User: The target is a DUF2492 family protein from Corallincola: MTSIHGHKVLELILSSAPNQSLTELRQLVINNFGADAIYHTCSESDMDLDSLLAFFVARGKVAGDDGALNVDETKICQHH
The starting binder is an antibody Fv: VH: EVQLVESGGGLVQPGGSLRLSCAASGYTFTDNDINWVRQAPGKGLEWVGWIDTDTGETTYAADFKRRFTFSLDTSKSTAYLQMNSLRAEDTAVYYCAKLIISFGRGRMALDVWGQGTLVTVSS VL: DIQMTQSPSSLSASVGDRVTITCSASQDILKVVNWYQQKPGKAPKVLIYFAKYLQSGVPSRFSGSGSGTDFTLTISSLQPEDFATYYCQQNFSLKSTFGQGTKVEIK

The two are predicted to dock like this:
Amino acid sequence: MTSIHGHKVLELILSSAPNQSLTELRQLVINNFGADAIYHTCSESDMDLDSLLAFFVARGKVAGDDGALNVDETKICQHH
Amino acid sequence: EVQLVESGGGLVQPGGSLRLSCAASGYTFTDNDINWVRQAPGKGLEWVGWIDTDTGETTYAADFKRRFTFSLDTSKSTAYLQMNSLRAEDTAVYYCAKLIISFGRGRMALDVWGQGTLVTVSS
Amino acid sequence: DIQMTQSPSSLSASVGDRVTITCSASQDILKVVNWYQQKPGKAPKVLIYFAKYLQSGVPSRFSGSGSGTDFTLTISSLQPEDFATYYCQQNFSLKSTFGQGTKVEIK
């Protein structure tokens, strides 16, 4: 299975409804890439979906409270 | 060998102040944040807060925000916990612990703890 | 702040028993849950991180599971050295919290 770059996941979230919950974000990503997909970023590899989402929250790429989560577009380009 | 050693505990009167030290060795001090956790006698673990050892940025649990202050001396690989306006309920063993972060497996855990230092606040 | 509710508060068990401890978060925290073991007079030590991964050197009889809000620590066959207090911890938010602990005692 090919690993999916986290930028593709950020683009998916950004193109969807705003103000989502973590449950909604998981379902969105699973619907598009499958429940067993693996992910990577420029700095991390071999990530499951929860690891990727935790990375996005920890780095501020996804911000807000649960039910009000949005991509911070200013943080997407930090790693090229 | 990675080690954290707390010191500075002791007996203090209510309203008093005390500074705890957390001396780190065996790793690059600025790579891993320091968390403070306390445990009152016979009770569970209570998170006090953390300090980013690279930037000096701090986060405190709400109960401690006004009375406790974290600081660093990076030249000594040491974190400090300044406690002011101490109360009887602050009697506890105080631990420092190293936060390890590895997003590949989502690791965000306190992997190395000091032995703890006892603070007794006696009225 | 995120509350972590741990169950049971204490239990008595015999060597060889299967032990299960649960922890519930007040909101979705993905899998950002750690489990710690603490013996009397000692500092805690991490057993499990990210809900399911064993820390290096931890025996394979320990396992963790869960995602979202409900998490479980299991000891498949309790050993004499496993009588201790166990804590869950969420580190999902900037303000971390611990569960209240579960004391595992010899029956």
């Amino acid at each position: 299975m090919t690993s999916i770059h986290g930028h593709k996941v950020l683009e998916l979230i950004l193109s969807s409804a705003p103000n989502q919950s973590l449950t909604e974000l998981r379902q969105l990503v699973i619907n598009n890439f499958g429940a067993d997909a693996i992910y990577h970023t420029c700095s991390e590899s071999d990530m499951d979906l929860d690891s990727l989402l935790a990375f996005f929250v920890a780095r501020g790429k996804v911000a807000g409270d649960d039910g009000a989560l949005n991509v911070d577009e200013t943080k997407i380009c930090q790693h090229h | 060998e990675v080690q954290l050693v707390e010191s500075g505990g002791g007996l203090v009167q209510p309203g008093g102040s005390l500074r705890l030290s957390c001396a780190a060795s065996g790793y690059t001090f600025t790579d891993n944040d320091i968390n403070w956790v306390r445990q009152a006698p016979g009770k569970g673990l209570e998170w006090v807060g953390w300090i980013d050892t690279d930037t000096g940025e701090t986060t405190y649990a709400a109960d401690f925000k006004r009375r406790f202050t974290f600081s660093l001396d990076t030249s000594k690989s040491t974190a400090y916990l300044q406690m002011n306006s101490l109360r009887a309920e602050d009697t506890a063993v105080y631990y420092c612990a190293k936060l390890i972060i590895s997003f590949g497996r989502g690791r965000m855990a306190l992997d190395v703890w000091g032995q703890g230092t006892l603070v007794t606040v006696s009225s | 702040d995120i509350q972590m509710t741990q169950s049971p508060s204490s239990l008595s068990a015999s060597v060889g028993d299967r032990v299960t401890i649960t922890c519930s978060a007040s909101q979705d925290i993905l899998k950002v849950v750690n489990w710690y073991q603490q013996k009397p007079g000692k500092a805690p030590k991490v057993l499990i991180y990210f809900a399911k991964y064993l820390q290096s050197g931890v025996p394979s009889r320990f396992s963790g599971s869960g995602s979202g809000t409900d998490f479980t620590l299991t000891i498949s066959s309790l050993q004499p050295e496993d009588f201790a207090t166990y804590y869950c911890q969420q580190n999902f938010s900037l303000k971390s919290t611990f569960g209240q602990g579960t004391k595992v005692e010899i029956k």
How does it sit on the target?

Advisor: The model finds no reliable placement for it. All structures and effects discussed here are computed predictions, unverified by experiment. HC and LC mark the binder's heavy and light chains, each numbered sequentially rather than by an antibody scheme.

User: What does LC phenylalanine 50 to serine do?

Advisor: It is expected to hurt. This CDR-L2 position trades an aromatic ring for a small polar group, which may remove useful packing surface, but neither design has a dependable pose to confirm that. The starting design remains the parent, the best so far, on which each round builds.

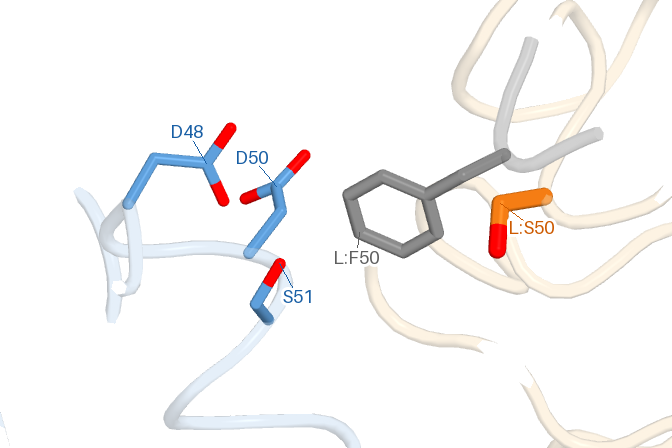
LC phenylalanine 50 to serine, with the old side chain gray, the new one orange, and target Asp48, Asp50 and Ser51 blue. Dashes in these pictures mark polar contacts in a single prediction; only those that persist from model to model count as bonds in the text.

User: And HC serine 102 to leucine with HC glycine 104 to serine?

Advisor: Together they are expected to help. A defined pose emerges with CDR-H3 at target Glu44: HC Ser104 makes a backbone hydrogen bond to it, and HC Leu102 grazes it. Replacing a flexible glycine may steady the loop, though the two effects cannot be separated. This becomes the parent.

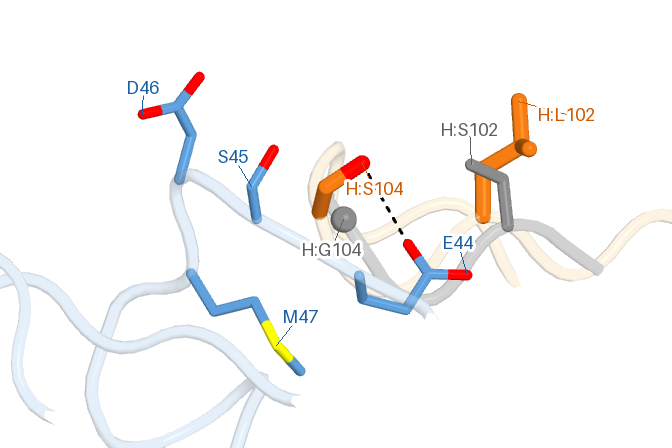
HC glycine 104 to serine and serine 102 to leucine, near target Glu44, Ser45, Asp46 and Met47.

User: What about HC isoleucine 100 to glutamate?

Advisor: Predicted affinity is essentially unchanged. Neither residue keeps a steady contact with the target, which may be why this CDR-H3 position tolerates a new charge. The parent keeps its isoleucine.

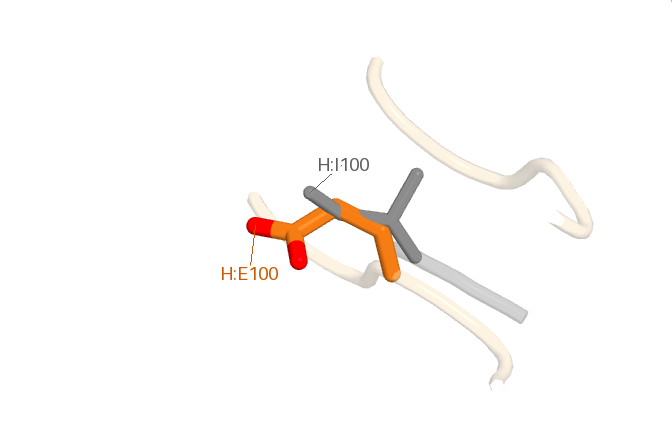
HC isoleucine 100 to glutamate, with no target residue close enough to draw.

User: How does HC leucine 102 to histidine fare with LC lysine 31 to glycine?

Advisor: The pair is expected to reduce affinity. In the parent, HC Leu102 only brushes target Glu44, while LC Lys31 lies against target Asp50. Glycine removes a positive side chain beside that acid and may loosen CDR-L1. The variant's pose is uncertain, however, and histidine could share the blame. Neither swap is kept.

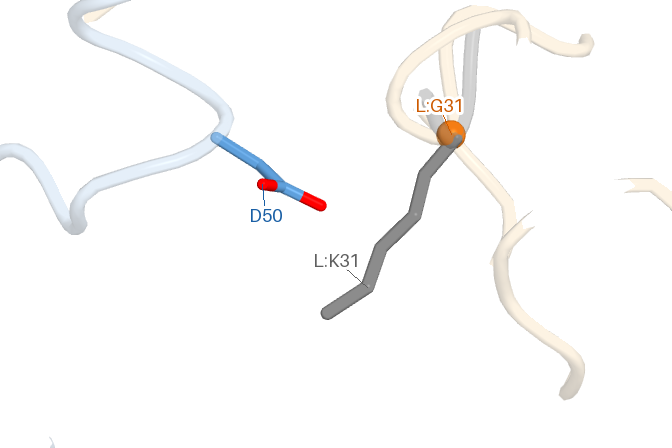
LC lysine 31 to glycine, beside target Asp50.

User: Suppose a round combines HC leucine 102 to serine, LC aspartate 28 to threonine and LC phenylalanine 92 to serine?

Advisor: That is expected to hurt badly. The parent's LC Asp28 forms a salt bridge with target Arg26 and rests on Leu22, while LC Phe92 covers target Leu22 and Val57. Losing both the charge and the ring plausibly costs more than losing HC Leu102's faint touch on target Glu44. No clear pose remains, and the parent stands.

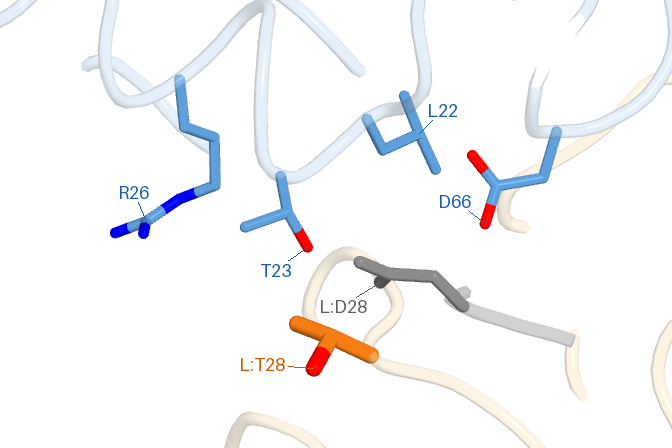
LC aspartate 28 to threonine, near target Leu22, Thr23, Arg26 and Asp66.

User: What of LC leucine 30 to isoleucine, LC phenylalanine 50 to tryptophan and LC phenylalanine 92 to leucine?

Advisor: These are expected to enhance affinity greatly. LC Ile30 keeps leucine's contacts with target Leu22, Asp50, Leu53 and Ala54. The larger ring of LC Trp50 still meets target Asp50 and Ser51 and now reaches Ala54. LC Leu92 holds target Val57 while trading Leu22 for Ala54.

All three thus converge on one alanine, whose small side chain probably lets hydrophobic groups approach the helix closely. Elsewhere, HC Leu102 settles against target Glu44, and HC Phe103 gains a backbone hydrogen bond to Glu44 and packing against target Arg59. No single swap can take the credit, and all three carry forward.

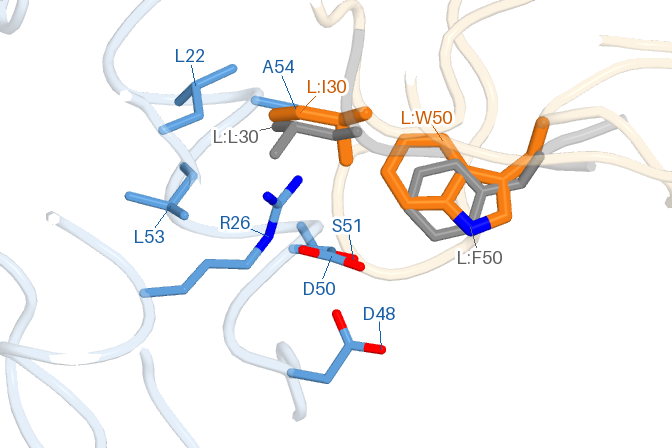
LC leucine 30 to isoleucine and phenylalanine 50 to tryptophan, near target Leu22, Asp50, Ser51, Leu53 and Ala54.

User: And HC phenylalanine 103 to tyrosine, LC glutamine 27 to histidine and LC isoleucine 30 to histidine?

Advisor: This set is expected to reduce affinity sharply. The parent's HC Phe103 nestles among target Glu44, Ala54, Phe55, Ala58 and Arg59, and LC Gln27 hydrogen-bonds to the backbone of target Asp66. A polar histidine may also suit the target leucines around LC Ile30 poorly. The variant cannot be placed reliably, so the cause stays open, and it is dropped.

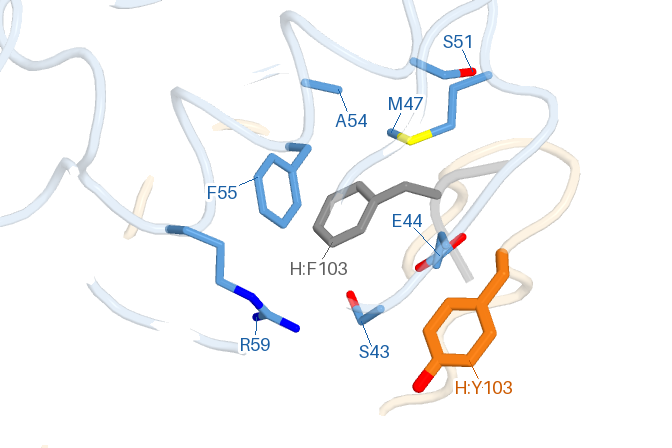
HC phenylalanine 103 to tyrosine, laid onto the parent's pose near target Glu44, Met47, Ala54 and Phe55.

User: What happens with HC isoleucine 101 to arginine, HC phenylalanine 103 to serine and LC aspartate 28 to tyrosine?

Advisor: They are expected to hurt severely, and the pose becomes uncertain. Serine cannot fill the space of the HC Phe103 ring, and tyrosine cannot reproduce the salt bridge to target Arg26. HC Ile101 only skims target Glu44 and Arg59, so arginine there could meet attraction or repulsion. The parent stays.

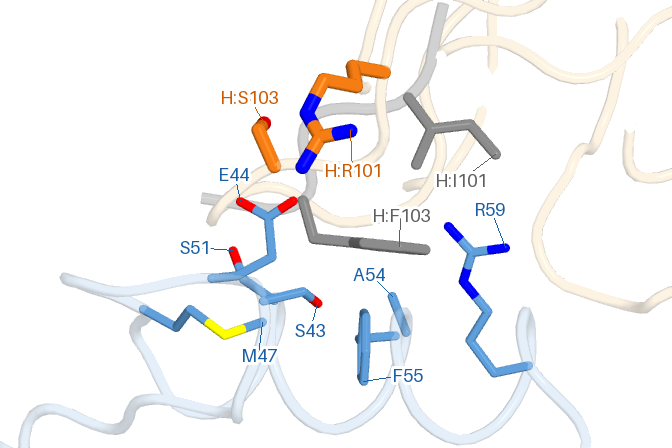
HC phenylalanine 103 to serine and isoleucine 101 to arginine, near target Glu44, Phe55 and Arg59.

User: How about HC phenylalanine 103 to proline, LC aspartate 28 to glutamine and LC isoleucine 30 to tryptophan?

Advisor: They are expected to reduce affinity steeply, and are discarded. HC Phe103 makes backbone hydrogen bonds to target Glu44 and Ser51, which proline, rigid and lacking an amide hydrogen, could disrupt. Glutamine removes the charge facing target Arg26, and tryptophan may crowd LC Ile30's site. With no trustworthy pose, these remain inferences.

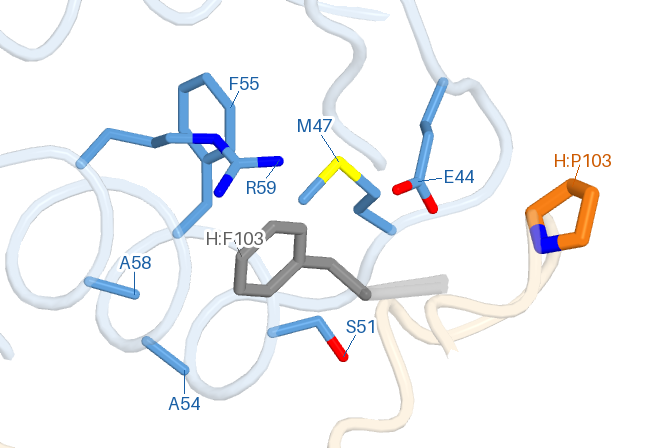
HC phenylalanine 103 to proline, laid onto the parent's pose near target Glu44, Ser51, Phe55 and Ala58.

User: What does HC aspartate 33 to proline do alone?

Advisor: It is expected to help, and joins the parent. Neither residue at this CDR-H1 position touches the target steadily, so contacts do not explain the gain. Stiffening the loop or removing a negative charge might act indirectly.

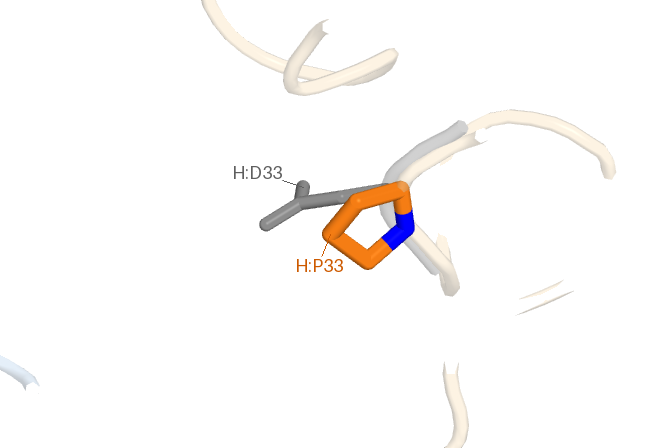
HC aspartate 33 to proline, with no target residue near enough to show.

User: And HC methionine 108 to leucine?

Advisor: Affinity is expected to stay about level. Methionine rests against target Ala54, whereas leucine makes no lasting contact, suggesting that this particular touch contributes little. The parent retains methionine.

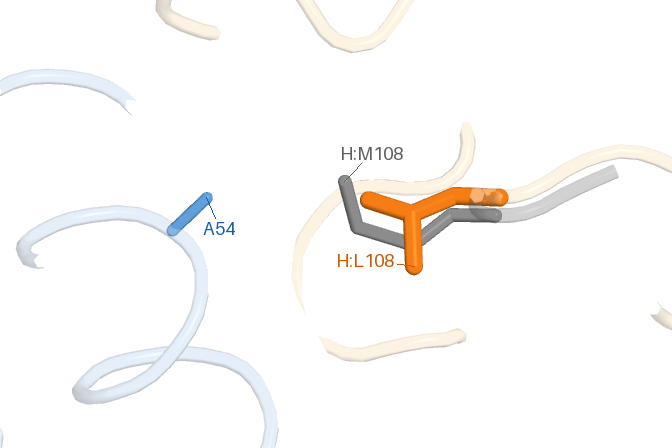
HC methionine 108 to leucine, beside target Ala54.

User: What about HC phenylalanine 103 to leucine?

Advisor: This one swap is expected to hurt greatly. Leucine preserves the backbone hydrogen bonds to target Glu44 and Ser51 and still meets Ala54 and Phe55, but loses the packing against Glu44 and Ala58. Hydrophobicity alone therefore seems insufficient: the broad, flat ring apparently spans a surface that a shorter, branched side chain cannot. Phenylalanine stays.

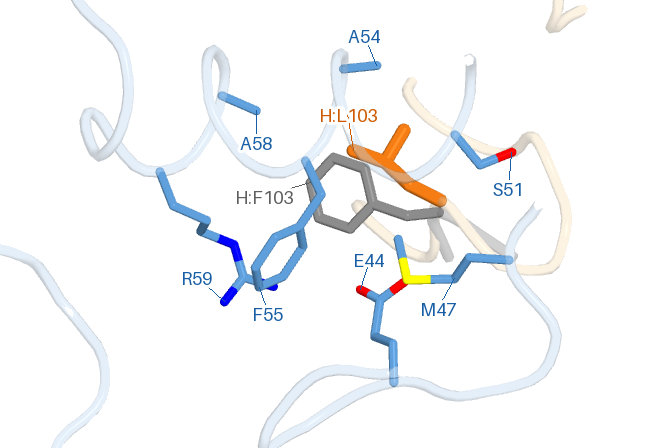
HC phenylalanine 103 to leucine, among target Glu44, Ser51, Ala54, Phe55 and Ala58.

User: How do HC arginine 105 to phenylalanine, LC lysine 52 to serine and LC serine 93 to lysine fare?

Advisor: Little net change is expected. The first two positions make no steady target contact before or after. LC Ser93 lightly touches target Val57 and Ala58, while lysine lies against Val57, hydrogen-bonds to the Gly64 backbone and forms a salt bridge with Asp65. Meanwhile, target Glu44 loses its packing with HC Leu102 and its backbone hydrogen bonds from HC Phe103 and Ser104. Gains and losses may cancel, and the parent is unchanged.

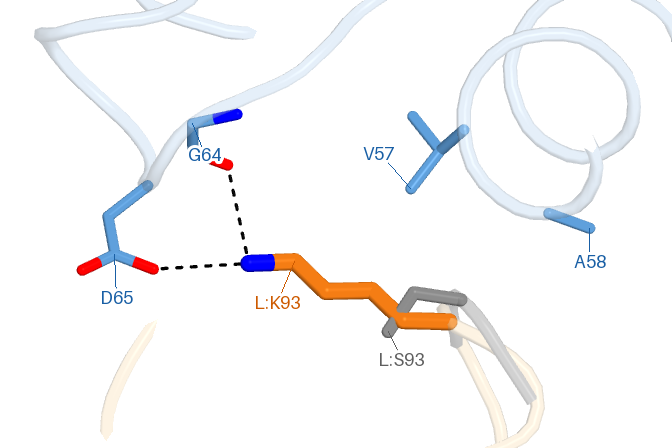
LC serine 93 to lysine, near target Val57, Ala58, Gly64 and Asp65.

User: And LC aspartate 28 to glutamate, LC isoleucine 30 to tyrosine and LC tryptophan 50 to glutamine?

Advisor: These are expected to reduce affinity substantially, leaving no dependable pose. Glutamate keeps the charge, but its extra length may misalign the bridge to target Arg26. Tyrosine may be too bulky beside target Leu22 and Leu53, and glutamine gives up the ring covering target Asp50, Ser51 and Ala54. None carries forward.

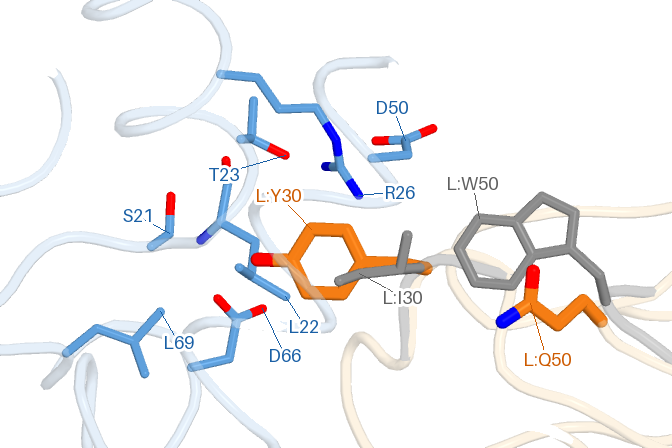
LC isoleucine 30 to tyrosine and tryptophan 50 to glutamine, laid onto the parent's pose near target Leu22, Arg26 and Asp50.

User: What if HC phenylalanine 103 to leucine comes with LC isoleucine 30 to glycine?

Advisor: The combination is expected to hurt heavily, and is set aside. The leucine swap is already costly alone, but here the pose also becomes unclear. Glycine offers no side chain to target Leu22, Asp50, Leu53 and Ala54, so a second anchor is probably weakened.

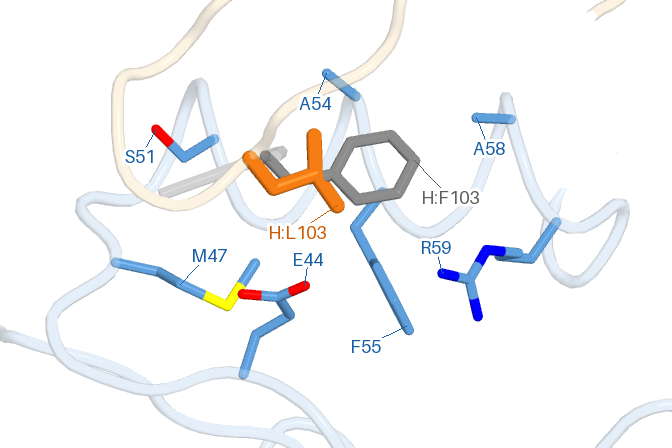
HC phenylalanine 103 to leucine, near target Glu44, Met47, Phe55 and Ala58.

User: What about HC phenylalanine 103 to tyrosine, LC aspartate 28 to asparagine and LC isoleucine 30 to leucine?

Advisor: This round is expected to reduce affinity. HC Tyr103 exchanges target Ala54 for Met47, keeping the backbone hydrogen bond to Ser51 but not the one to Glu44. That glutamate also loses its packing with HC Leu102 and its hydrogen bonds with HC Ser104. LC Asn28 hydrogen-bonds to target Thr23 instead of pairing with Arg26, which now lies near the like charge of LC Lys31.

LC Leu30 keeps isoleucine's contacts, making the other swaps likelier causes. New packing of HC Ser104 against target Asp46 and LC Leu92 against target Leu22 apparently fails to compensate. The parent stands.

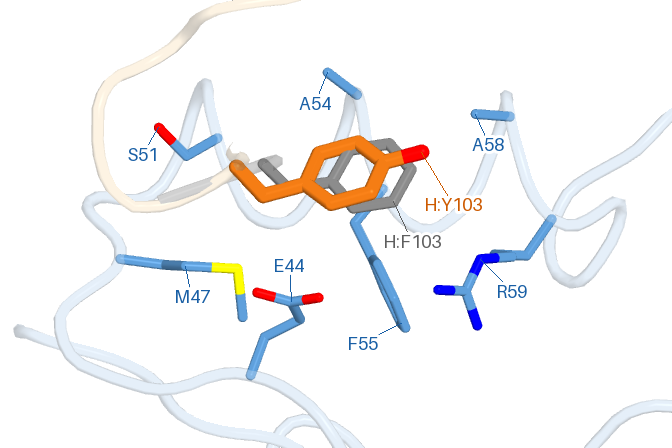
HC phenylalanine 103 to tyrosine, among target Glu44, Met47, Ser51, Phe55 and Ala58.

User: Which design comes out best overall?

Advisor: The predictions favor this one: VH: EVQLVESGGGLVQPGGSLRLSCAASGYTFTDNPINWVRQAPGKGLEWVGWIDTDTGETTYAADFKRRFTFSLDTSKSTAYLQMNSLRAEDTAVYYCAKLIILFSRGRMALDVWGQGTLVTVSS VL: DIQMTQSPSSLSASVGDRVTITCSASQDIIKVVNWYQQKPGKAPKVLIYWAKYLQSGVPSRFSGSGSGTDFTLTISSLQPEDFATYYCQQNLSLKSTFGQGTKVEIK

It carries HC Pro33, Leu102 and Ser104 with LC Ile30, Trp50 and Leu92. Together these swaps are expected to enhance affinity greatly over the start, and the interface is modelled with confidence.

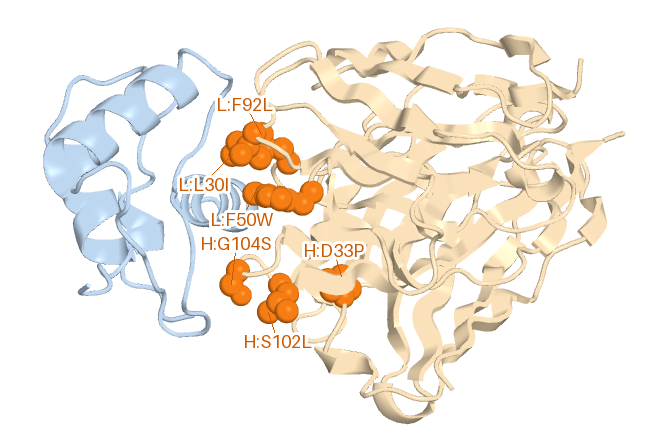
The whole final complex, with the target pale blue, the binder pale orange and side chains that differ from the start as orange spheres.

User: So what does this target want from a binder?

Advisor: The predictions favor close hydrophobic packing along the target helix around Ala54, flanked by polar contacts. The clearest preference is phenylalanine at HC 103, with neighboring HC Leu102 and Ser104 holding target Glu44. On the light chain they favor a branched aliphatic residue at 30, tryptophan at 50 and leucine at 92, plus LC Asp28 and Lys31 opposite target Arg26 and Asp50, although that evidence comes mostly from combined swaps. Proline at HC 33 is favored without any steady contact.

They disfavor replacing the HC Phe103 ring, even with leucine, and combinations that remove those salt bridges or put glycine or a ring at LC 30. New contacts at the edge bring no predicted advantage when the hold on target Glu44 loosens with them.